Student: Which surface of the target does this binder cover?

Tutor: The target is a PepSY domain-containing protein from Alphaproteobacteria, and the binder, a nanobody, lies across its beta strands, a neighbouring loop and the end of the chain. The structures and all changes in binding discussed here are computed predictions, not measurements.

Student: Here are the sequences, numbered sequentially along each chain rather than by an antibody scheme.

Target: MVLVLLSLPPARAQQAEVKEAAQSFNCKPTKLEVMKQVTGRMPETLYKVSCATPKDAFVLVQCRNRTCTVIR

Starting binder: QLQLVETGGGLVKPGGSLRLSCVVSGFTVSNHLMAWVRQAPGKELEWVSSIVARFDFIYYEDSVKGRFTISTDNAKNTLYLQMSSLKPEDTAVYYCARGVYFSRSSVGEGGHWGQGTQVTVSS

Predicted structure:
């Protein structure tokens, strides 16, 4: 079935940038989840990054134009 | 200058309802990570709910799911928390906040919040 799914796994380079963005705000990342993808001419991906420290915390990171920034 | 002003708190009996409002100035509420956090007497801050309206992202702490609803009115640049089925353990000062992340005891570097509004749920 091609429900198409779904969220696609993030590219390896983008995953690294998402983790780096989260780390710059004192989040030690444990899990990345794609929360939303906007396709088209200006694609944009929203990630939820769970943190080991602080405990039970997460940050949101948006990526567009090959740049990932923490939503703040 | 950034300003967040909470209103709508009060005294209510268990099972009752309240709607909190947070009027925001200095930034566009829908473009940011907005949250409600609360602090009960003698307790640490507890994150309640978050919204990034631009992305339709809404998230709730487990104990309030199904009872509380977070929303925004972009024309009024205002964040809301509709609370229903209130319980004594919901008694706290509720703060509207903008932040980087939220956990039971932290809103992260660069967080902004208002003065708070008291909610008291008592028989």
């Amino acid at each position: 079935m091609v429900l198409v799914l779904l969220s696609l796994p993030p590219a390896r380079a983008q995953q690294a940038e998402v983790k780096e963005a989260a780390q710059s705000f004192n989040c030690k990342p444990t899990k990345l989840e794609v929360m939303k993808q906007v396709t088209g001419r200006m694609p944009e991906t929203l990630y939820k990054v769970s943190c080991a420290t602080p405990k039970d915390a997460f940050v949101l990171v948006q990526c567009r134009n090959r740049t990932c920034t923490v939503i703040r | 200058q950034l300003q967040l002003v909470e209103t709508g708190g009060g005294l209510v009996k268990p099972g009752g309802s309240l709607r909190l409002s947070c009027v925001v100035s200095g930034f566009t509420v829908s473009n940011h990570l907005m949250a409600w956090v609360r602090q009960a007497p003698g307790k640490e801050l507890e994150w309640v709910s978050s919204i990034v309206a631009r992305f339709d992202f809404i998230y709730y702490e487990d104990s309030v799911k199904g009872r509380f609803t977070i929303s925004t009115d972009n024309a009024k640049n205002t964040l809301y928390l509709q609370m229903s089925s209130l319980k004594p353990e919901d008694t706290a000062v509720y703060y509207c906040a903008r932040g980087v992340y939220f956990s039971r005891s932290s809103v992260g570097e660069g967080g902004h919040w208002g003065q708070g509004t008291q909610v008291t749920v008592s028989s």

How do they meet?

Tutor: The binder's CDR1 loop meets target R72. CDR2 covers a hydrophobic patch that includes target L46, F58, L60 and I71, with salt bridges to K36 and E44. CDR3 reaches target P54, A57, V59 and R72. This is our first working design, and each candidate is compared with whichever design is best so far.

Student: How does F57→I rate as an edit to the binder?

Tutor: Neutral, most likely, by the prediction. In CDR2, F57 rests against target M35, F58 and L60, whereas isoleucine meets L46 instead. One hydrophobic contact seems to stand in for another. The working design keeps F57.

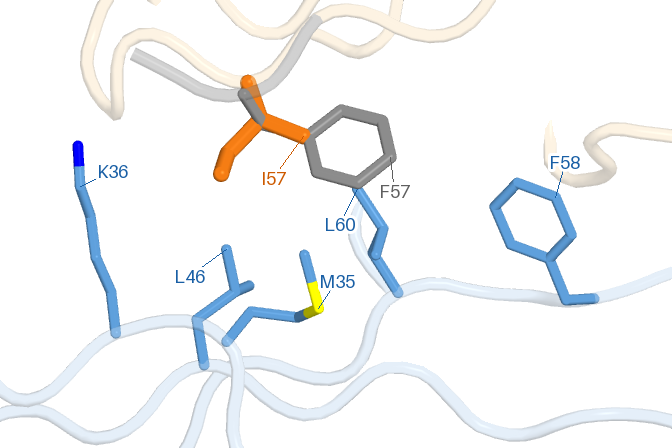
F57→I near target M35, L46, F58 and L60, with the old side chain gray, the new one orange and target residues blue. These views use one predicted model apiece and draw its polar contacts as dashes; the discussion ignores those that don't recur across predictions.

Student: Is the binder improved by Y101→I?

Tutor: It appears not; predicted binding stays about level. In CDR3, Y101 lies against target P54, A57 and V59. The isoleucine candidate cannot be placed reliably, so its contacts cannot explain the tie. Y101 stays.

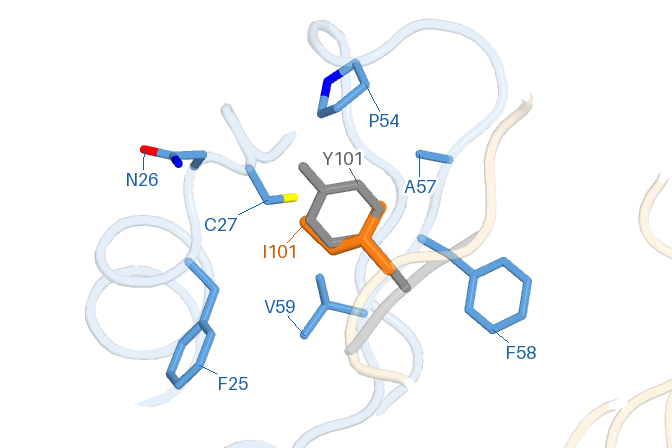
Y101→I near target F25, P54, A57 and V59.

Student: Do N31→D, G99→T and E109→Y together weaken or strengthen the grip?

Tutor: Neither; the modelled grip is essentially unchanged. Position 31 in CDR1 only grazes target I71 either way. In CDR3, T99 brushes target I71 as well as R72, and position 109 makes no lasting contact. Binder V100 gains packing against R72, but the edits themselves look peripheral, and none is kept.

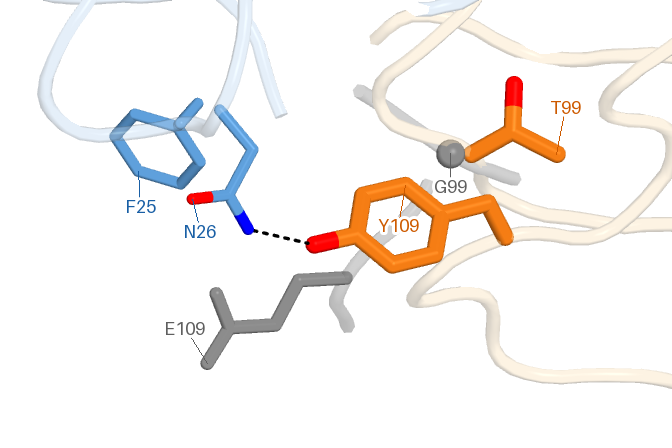
G99→T and E109→Y with target F25 and N26.

Student: How would you rate V52→P?

Tutor: Harmful, most likely, to predicted binding, so V52 stays. This CDR2 valine sits against target I71, and with proline the binder's placement becomes uncertain. Proline restricts the backbone and lacks an amide hydrogen, so it may distort the loop.

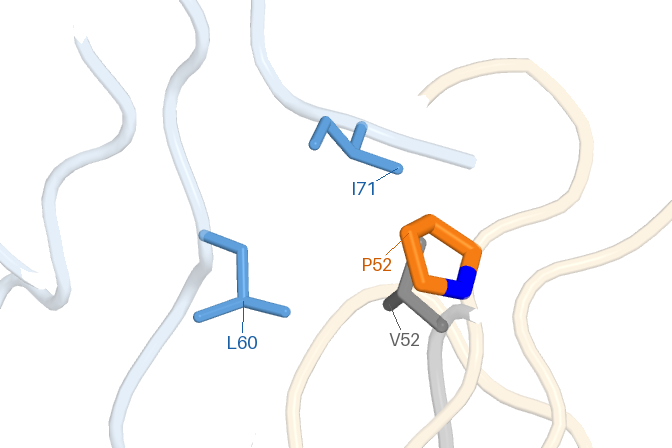
V52→P near target L60 and I71.

Student: Does Y101→G improve the binder?

Tutor: It appears not; the prediction hardly moves. Glycine gives up the ring's packing against target P54, A57 and V59 and makes no stable contact of its own. That suggests this packing contributes little in the current design. The edit is not kept.

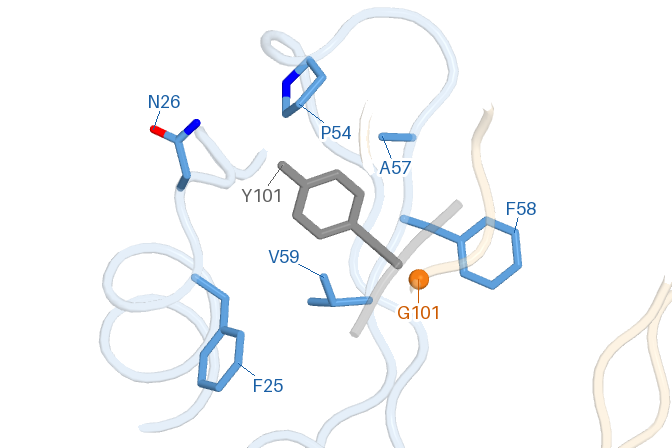
Y101→G near target F25, P54, A57 and V59.

Student: Is the grip weaker or stronger with G99→R, Y101→F and R104→L?

Tutor: Neither, as computed, and these CDR3 edits are left behind. Phenylalanine preserves the packing against target P54, A57 and V59, while R99 merely skims I71 and R72, and position 104 still skims D56. Elsewhere, binder F55 gains contact with target V38, and binder R98 and V100 engage R72 further, without evident benefit.

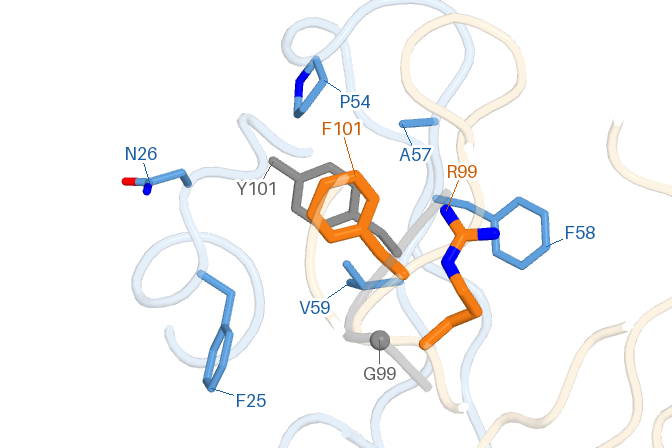
Y101→F and G99→R with target F25, P54, A57 and V59.

Student: Rate H32→D, R98→E and V100→E as a set.

Tutor: Most likely harmful, the prediction says, so none is kept. H32 in CDR1 packs against target R72 and hydrogen-bonds to its backbone. In CDR3, R98 also touches R72 despite their like charges, while V100 has no regular partner. Acids might seem to suit an arginine, yet this candidate has no dependable binding position. Losing the histidine or clustering negative charges could be responsible; the edits cannot be separated.

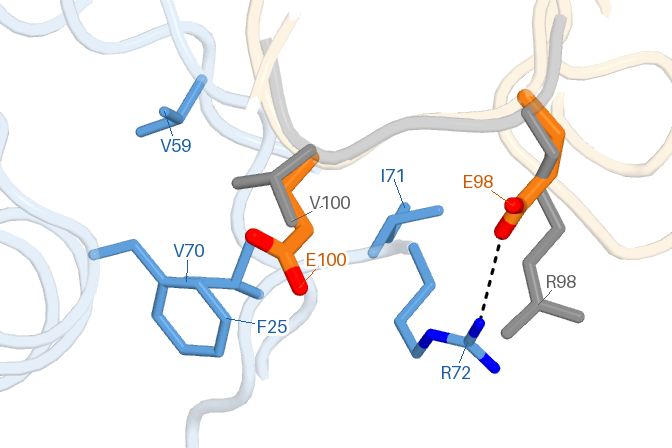
V100→E and R98→E near target F25, V70, I71 and R72.

Student: Is the binder better with G99→S?

Tutor: Apparently not; expected binding is much the same. Glycine grazes target R72, serine grazes I71 too, and binder F55 picks up target V38. Like threonine and arginine here, serine seems to find little to hold. G99 stays.

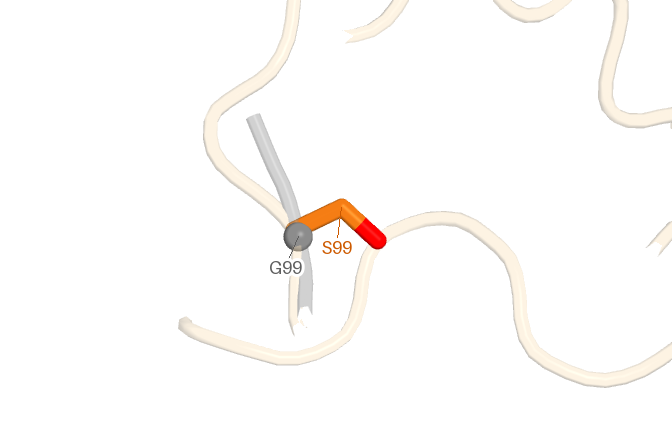
G99→S, with no target residue close enough to be drawn.

Student: Does S103→M loosen or tighten the grip?

Tutor: Neither, in the prediction. This CDR3 serine touches target A57, and the longer methionine also reaches P54. Binder Y59 gains a hydrogen bond to target K48. The extra contacts bring no clear advantage, and S103 stays.

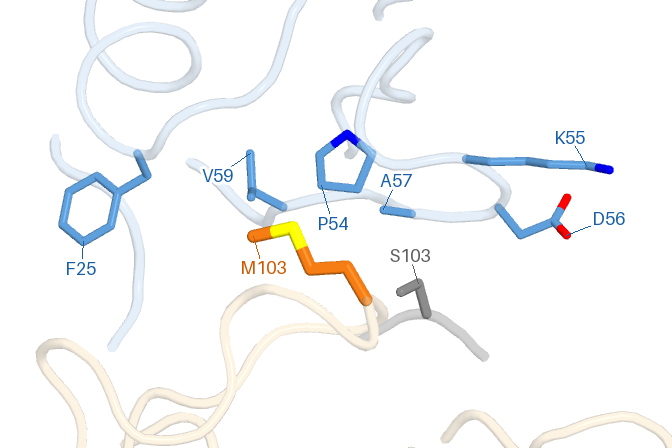
S103→M near target P54, K55, D56 and A57.

Student: How do H32→E, R54→N and V100→Y rate?

Tutor: Probably harmful to computed binding, and they are dropped. They replace the histidine that holds target R72, remove the CDR2 arginine that forms a salt bridge with target E44, and enlarge a CDR3 residue with no firm contact. The resulting arrangement is uncertain. Both candidates with an acid at position 32 fare worse, but each carries other edits.

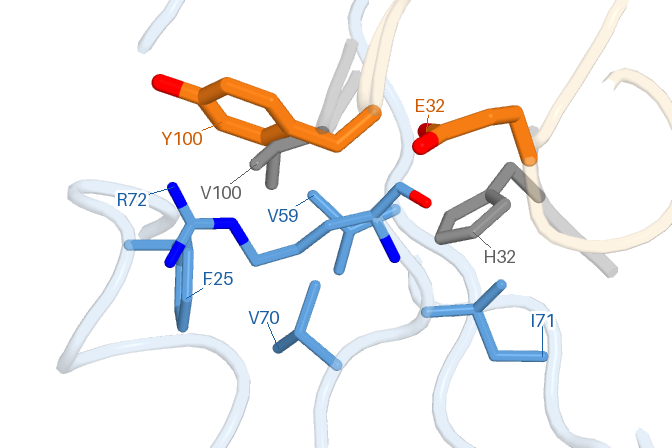
V100→Y and H32→E near target F25, V70, I71 and R72.

Student: Is the binder improved by F102→H?

Tutor: It appears so; predicted binding is stronger, and H102 enters the working design. This CDR3 position hardly engages the target: phenylalanine brushes D56, A57 and F58, and histidine just D56 and F58. Elsewhere, binder L33 gains a backbone-to-backbone hydrogen bond with target R72, and binder F55 reaches V38. Binder Y101 leaves target P54 and hydrogen-bonds to the backbone of L60. The benefit may therefore be indirect, through how the loops settle.

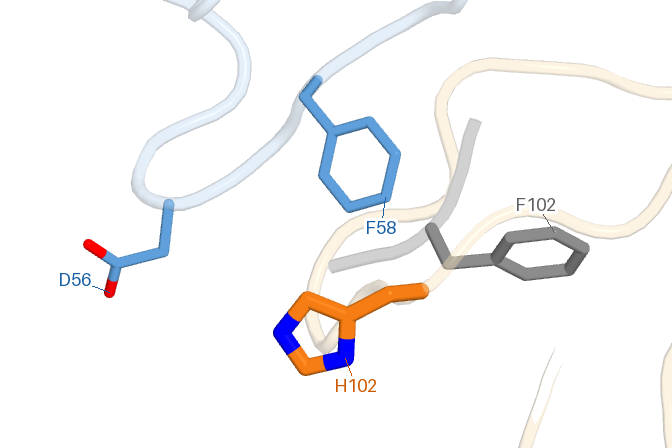
F102→H near target D56 and F58.

Student: Do V100→S, Y101→V and V107→L weaken or strengthen that design's grip?

Tutor: They are predicted to weaken it, and are not kept. Within CDR3, V100 has no stable contact and V107 touches target F25. Y101 now packs against target F25, V59, L60 and V70 and hydrogen-bonds to the backbones of L60 and I71. The candidate has no trustworthy placement. Valine lacks tyrosine's reach and hydroxyl, which may matter more now than in the starting design, though the other edits could share the blame.

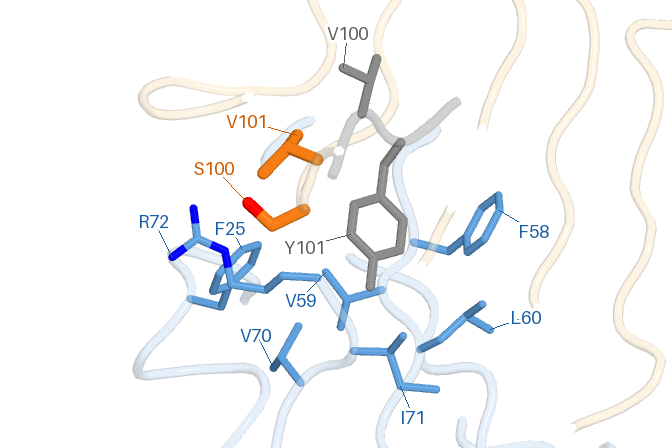
Y101→V and V100→S, laid onto the earlier design's pose, near target F25, V59, L60, V70 and I71.

Student: What is your rating of S105→N?

Tutor: Neutral, most likely, for modelled binding. This CDR3 serine hydrogen-bonds to the backbone of target K55, while asparagine only brushes P54. Binder F55 also loses contact with target V38 and E44. The serine's bond seems dispensable, but the working design stays as it is.

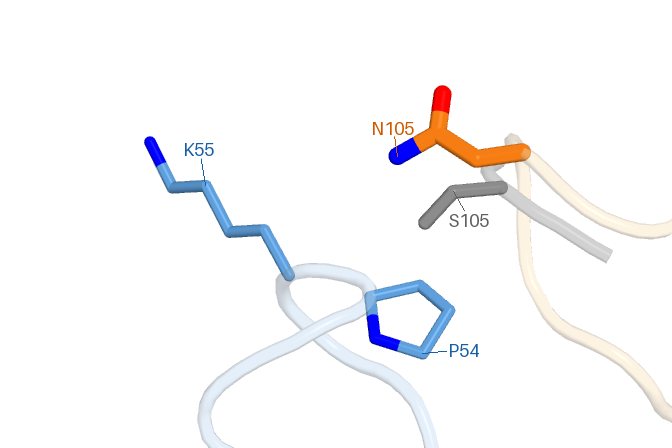
S105→N near target P54 and K55.

Student: Does L33→K make a better binder?

Tutor: It appears not; predicted binding worsens, so L33 stays. Lysine keeps this CDR1 position's backbone bond with target R72, packs against F58 and L60, and hydrogen-bonds to the F58 backbone. Binder W47, Y59 and V100 gain packing too. However, CDR2 loses the D56 salt bridge and F55 packing with target K36, plus a hydrogen bond from R54 to target Q62. The new contacts may come at the expense of more useful ones.

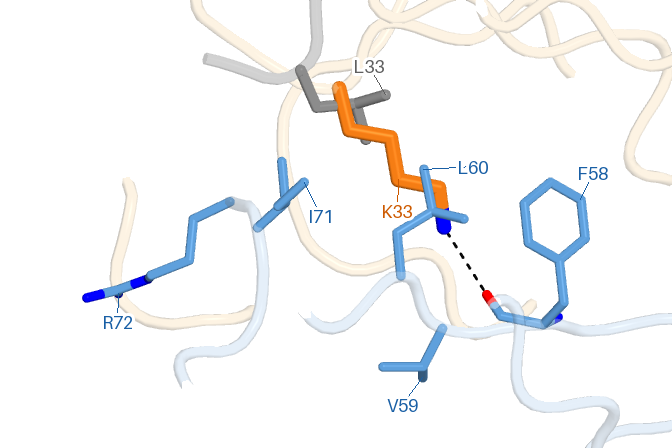
L33→K near target F58, L60 and R72.

Student: Does F55→Y weaken or strengthen the grip?

Tutor: It strengthens the predicted grip greatly, and Y55 joins the working design. The CDR2 ring keeps its packing against target K36, V38, E44, L46, Q62 and I71, and now hydrogen-bonds to E44 and Q62, while binder R54 gives up its bond to Q62. Tyrosine plausibly suits a site that is part hydrophobic and part polar: the ring covers the former, and the added hydroxyl satisfies the latter.

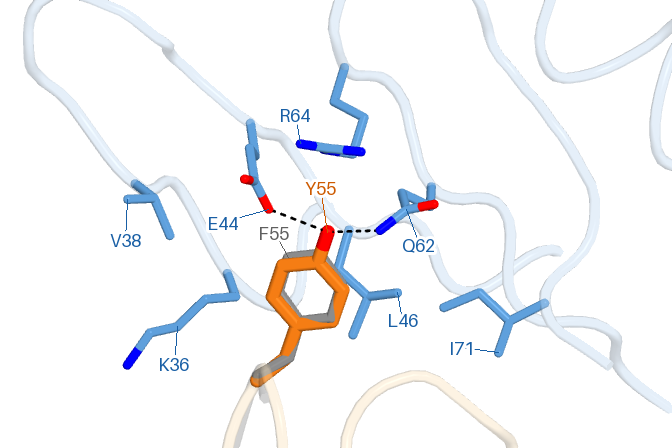
F55→Y among target K36, V38, E44, L46, Q62 and I71.

Student: Rate Y59→V, S105→G and E109→L together.

Tutor: Beneficial, most likely, by the prediction, and all are carried forward. Valine gives up the CDR2 tyrosine's contact with target F58, and CDR3 positions 105 and 109 have no persistent contact just before or after these edits. Binder S103 gains a hydrogen bond to the backbone of target K55, and binder R104 packs against K55 despite the like charge, while Y101 loses packing with target L60. Glycine may let CDR3 bend more comfortably, but no single edit can be credited.

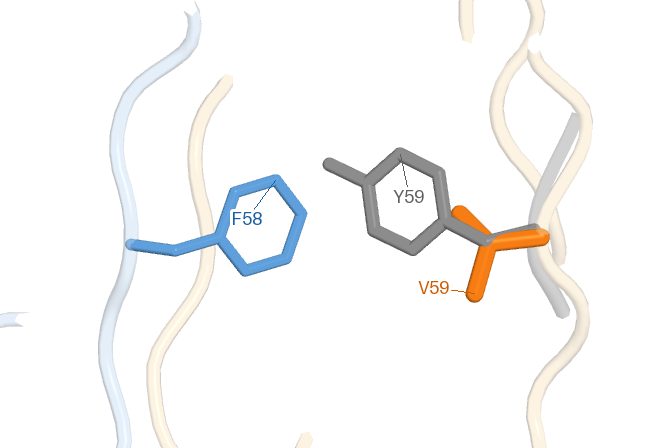
Y59→V near target F58.

Student: Is the binder improved by H32→W?

Tutor: It appears not; computed binding is far worse, and H32 stays. Histidine fits against target R72 and bonds to its backbone, whereas the tryptophan candidate cannot be positioned with confidence. The larger ring probably cannot reproduce that fit. Here the edit stands alone, so it points directly to position 32.

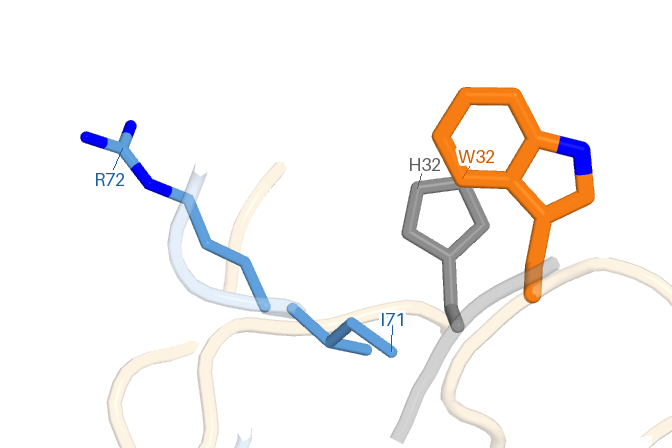
H32→W near target I71 and R72.

Student: Is the grip weakened or strengthened by L33→R?

Tutor: Weakened, as modelled, so leucine remains. Like lysine, arginine retains the backbone bond with target R72 and adds packing and a hydrogen bond at F58. Meanwhile, binder Y101 loses its packing with target F58 and V70 and its bond to the L60 backbone. Both long, positive side chains seem to gain their own contacts by unsettling others.

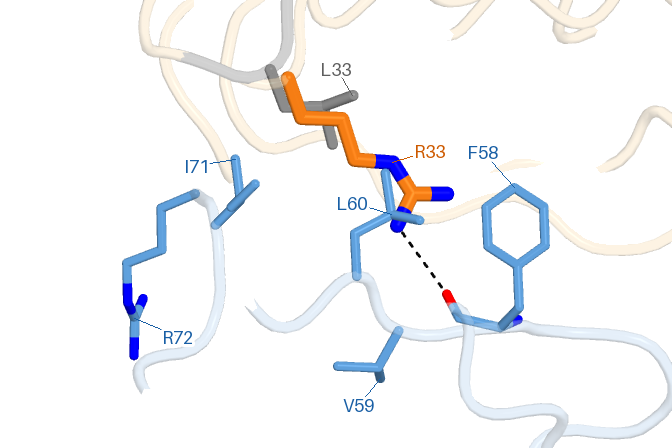
L33→R near target F58, L60 and R72.

Student: How does Y55→K rate?

Tutor: Very harmful, most likely: predicted binding falls sharply, and Y55 stays. The tyrosine spans target K36, V38, L46 and I71 and bonds to E44 and Q62; with lysine, no reliable arrangement emerges. Lysine could in principle pair with E44, but it lacks the broad ring and may be repelled by target K36 and R64.

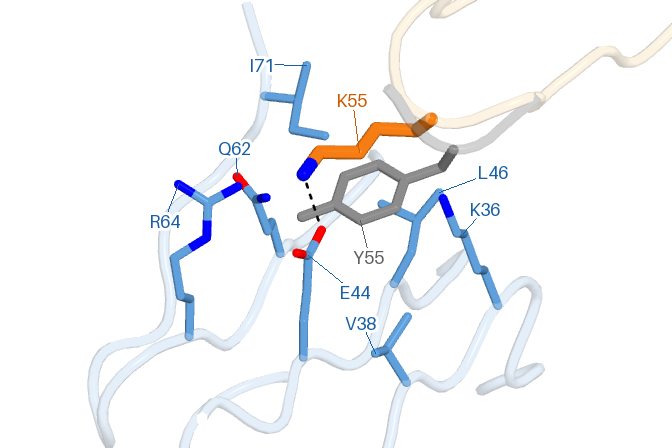
Y55→K among target K36, E44, L46, Q62, R64 and I71.

Student: Which design is best overall?

Tutor: The one carrying F55→Y, Y59→V, F102→H, S105→G and E109→L. It is predicted to bind far better than the start, with a confidently modelled interface.

Final binder: QLQLVETGGGLVKPGGSLRLSCVVSGFTVSNHLMAWVRQAPGKELEWVSSIVARYDFIVYEDSVKGRFTISTDNAKNTLYLQMSSLKPEDTAVYYCARGVYHSRGSVGLGGHWGQGTQVTVSS

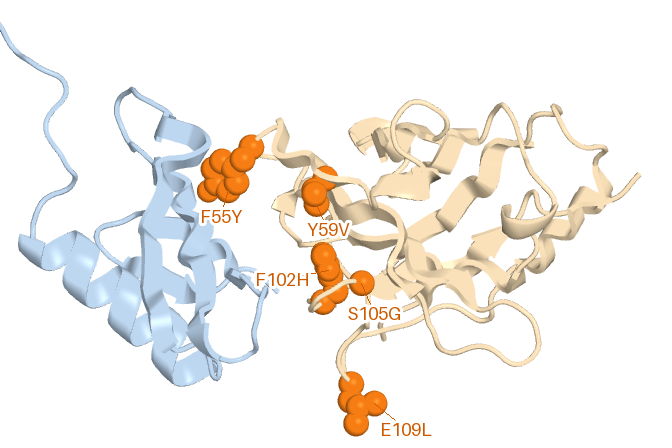
The whole final complex, with the target pale blue, the binder pale orange and side chains that differ from the start as orange spheres.

Student: What does this target want from a binder?

Tutor: The predictions favor tyrosine at binder position 55, packing on the strands while bonding to target E44 and Q62. Beside it, binder R54 and D56 form salt bridges with target E44 and K36. Hydrophobic side chains suit positions 52 and 57, with valine at the first and phenylalanine or isoleucine at the second. In CDR1, they favor H32 and L33 holding the backbone of target R72.

In CDR3, they favor histidine over phenylalanine at 102. Binder Y101, replaceable at the start, ends up packing against target F25, F58, V59 and V70 and bonding to the backbones of L60 and I71, while S103 and R104 hold the target loop at K55 and D56. Binder V59, G105 and L109 are supported only as a group.

The predictions argue against proline at 52, tryptophan at 32, lysine at 55, and lysine or arginine at 33. Less certainly, they disfavor acids around target R72. Extra contacts alone are a poor guide, especially when they displace those already holding the strands.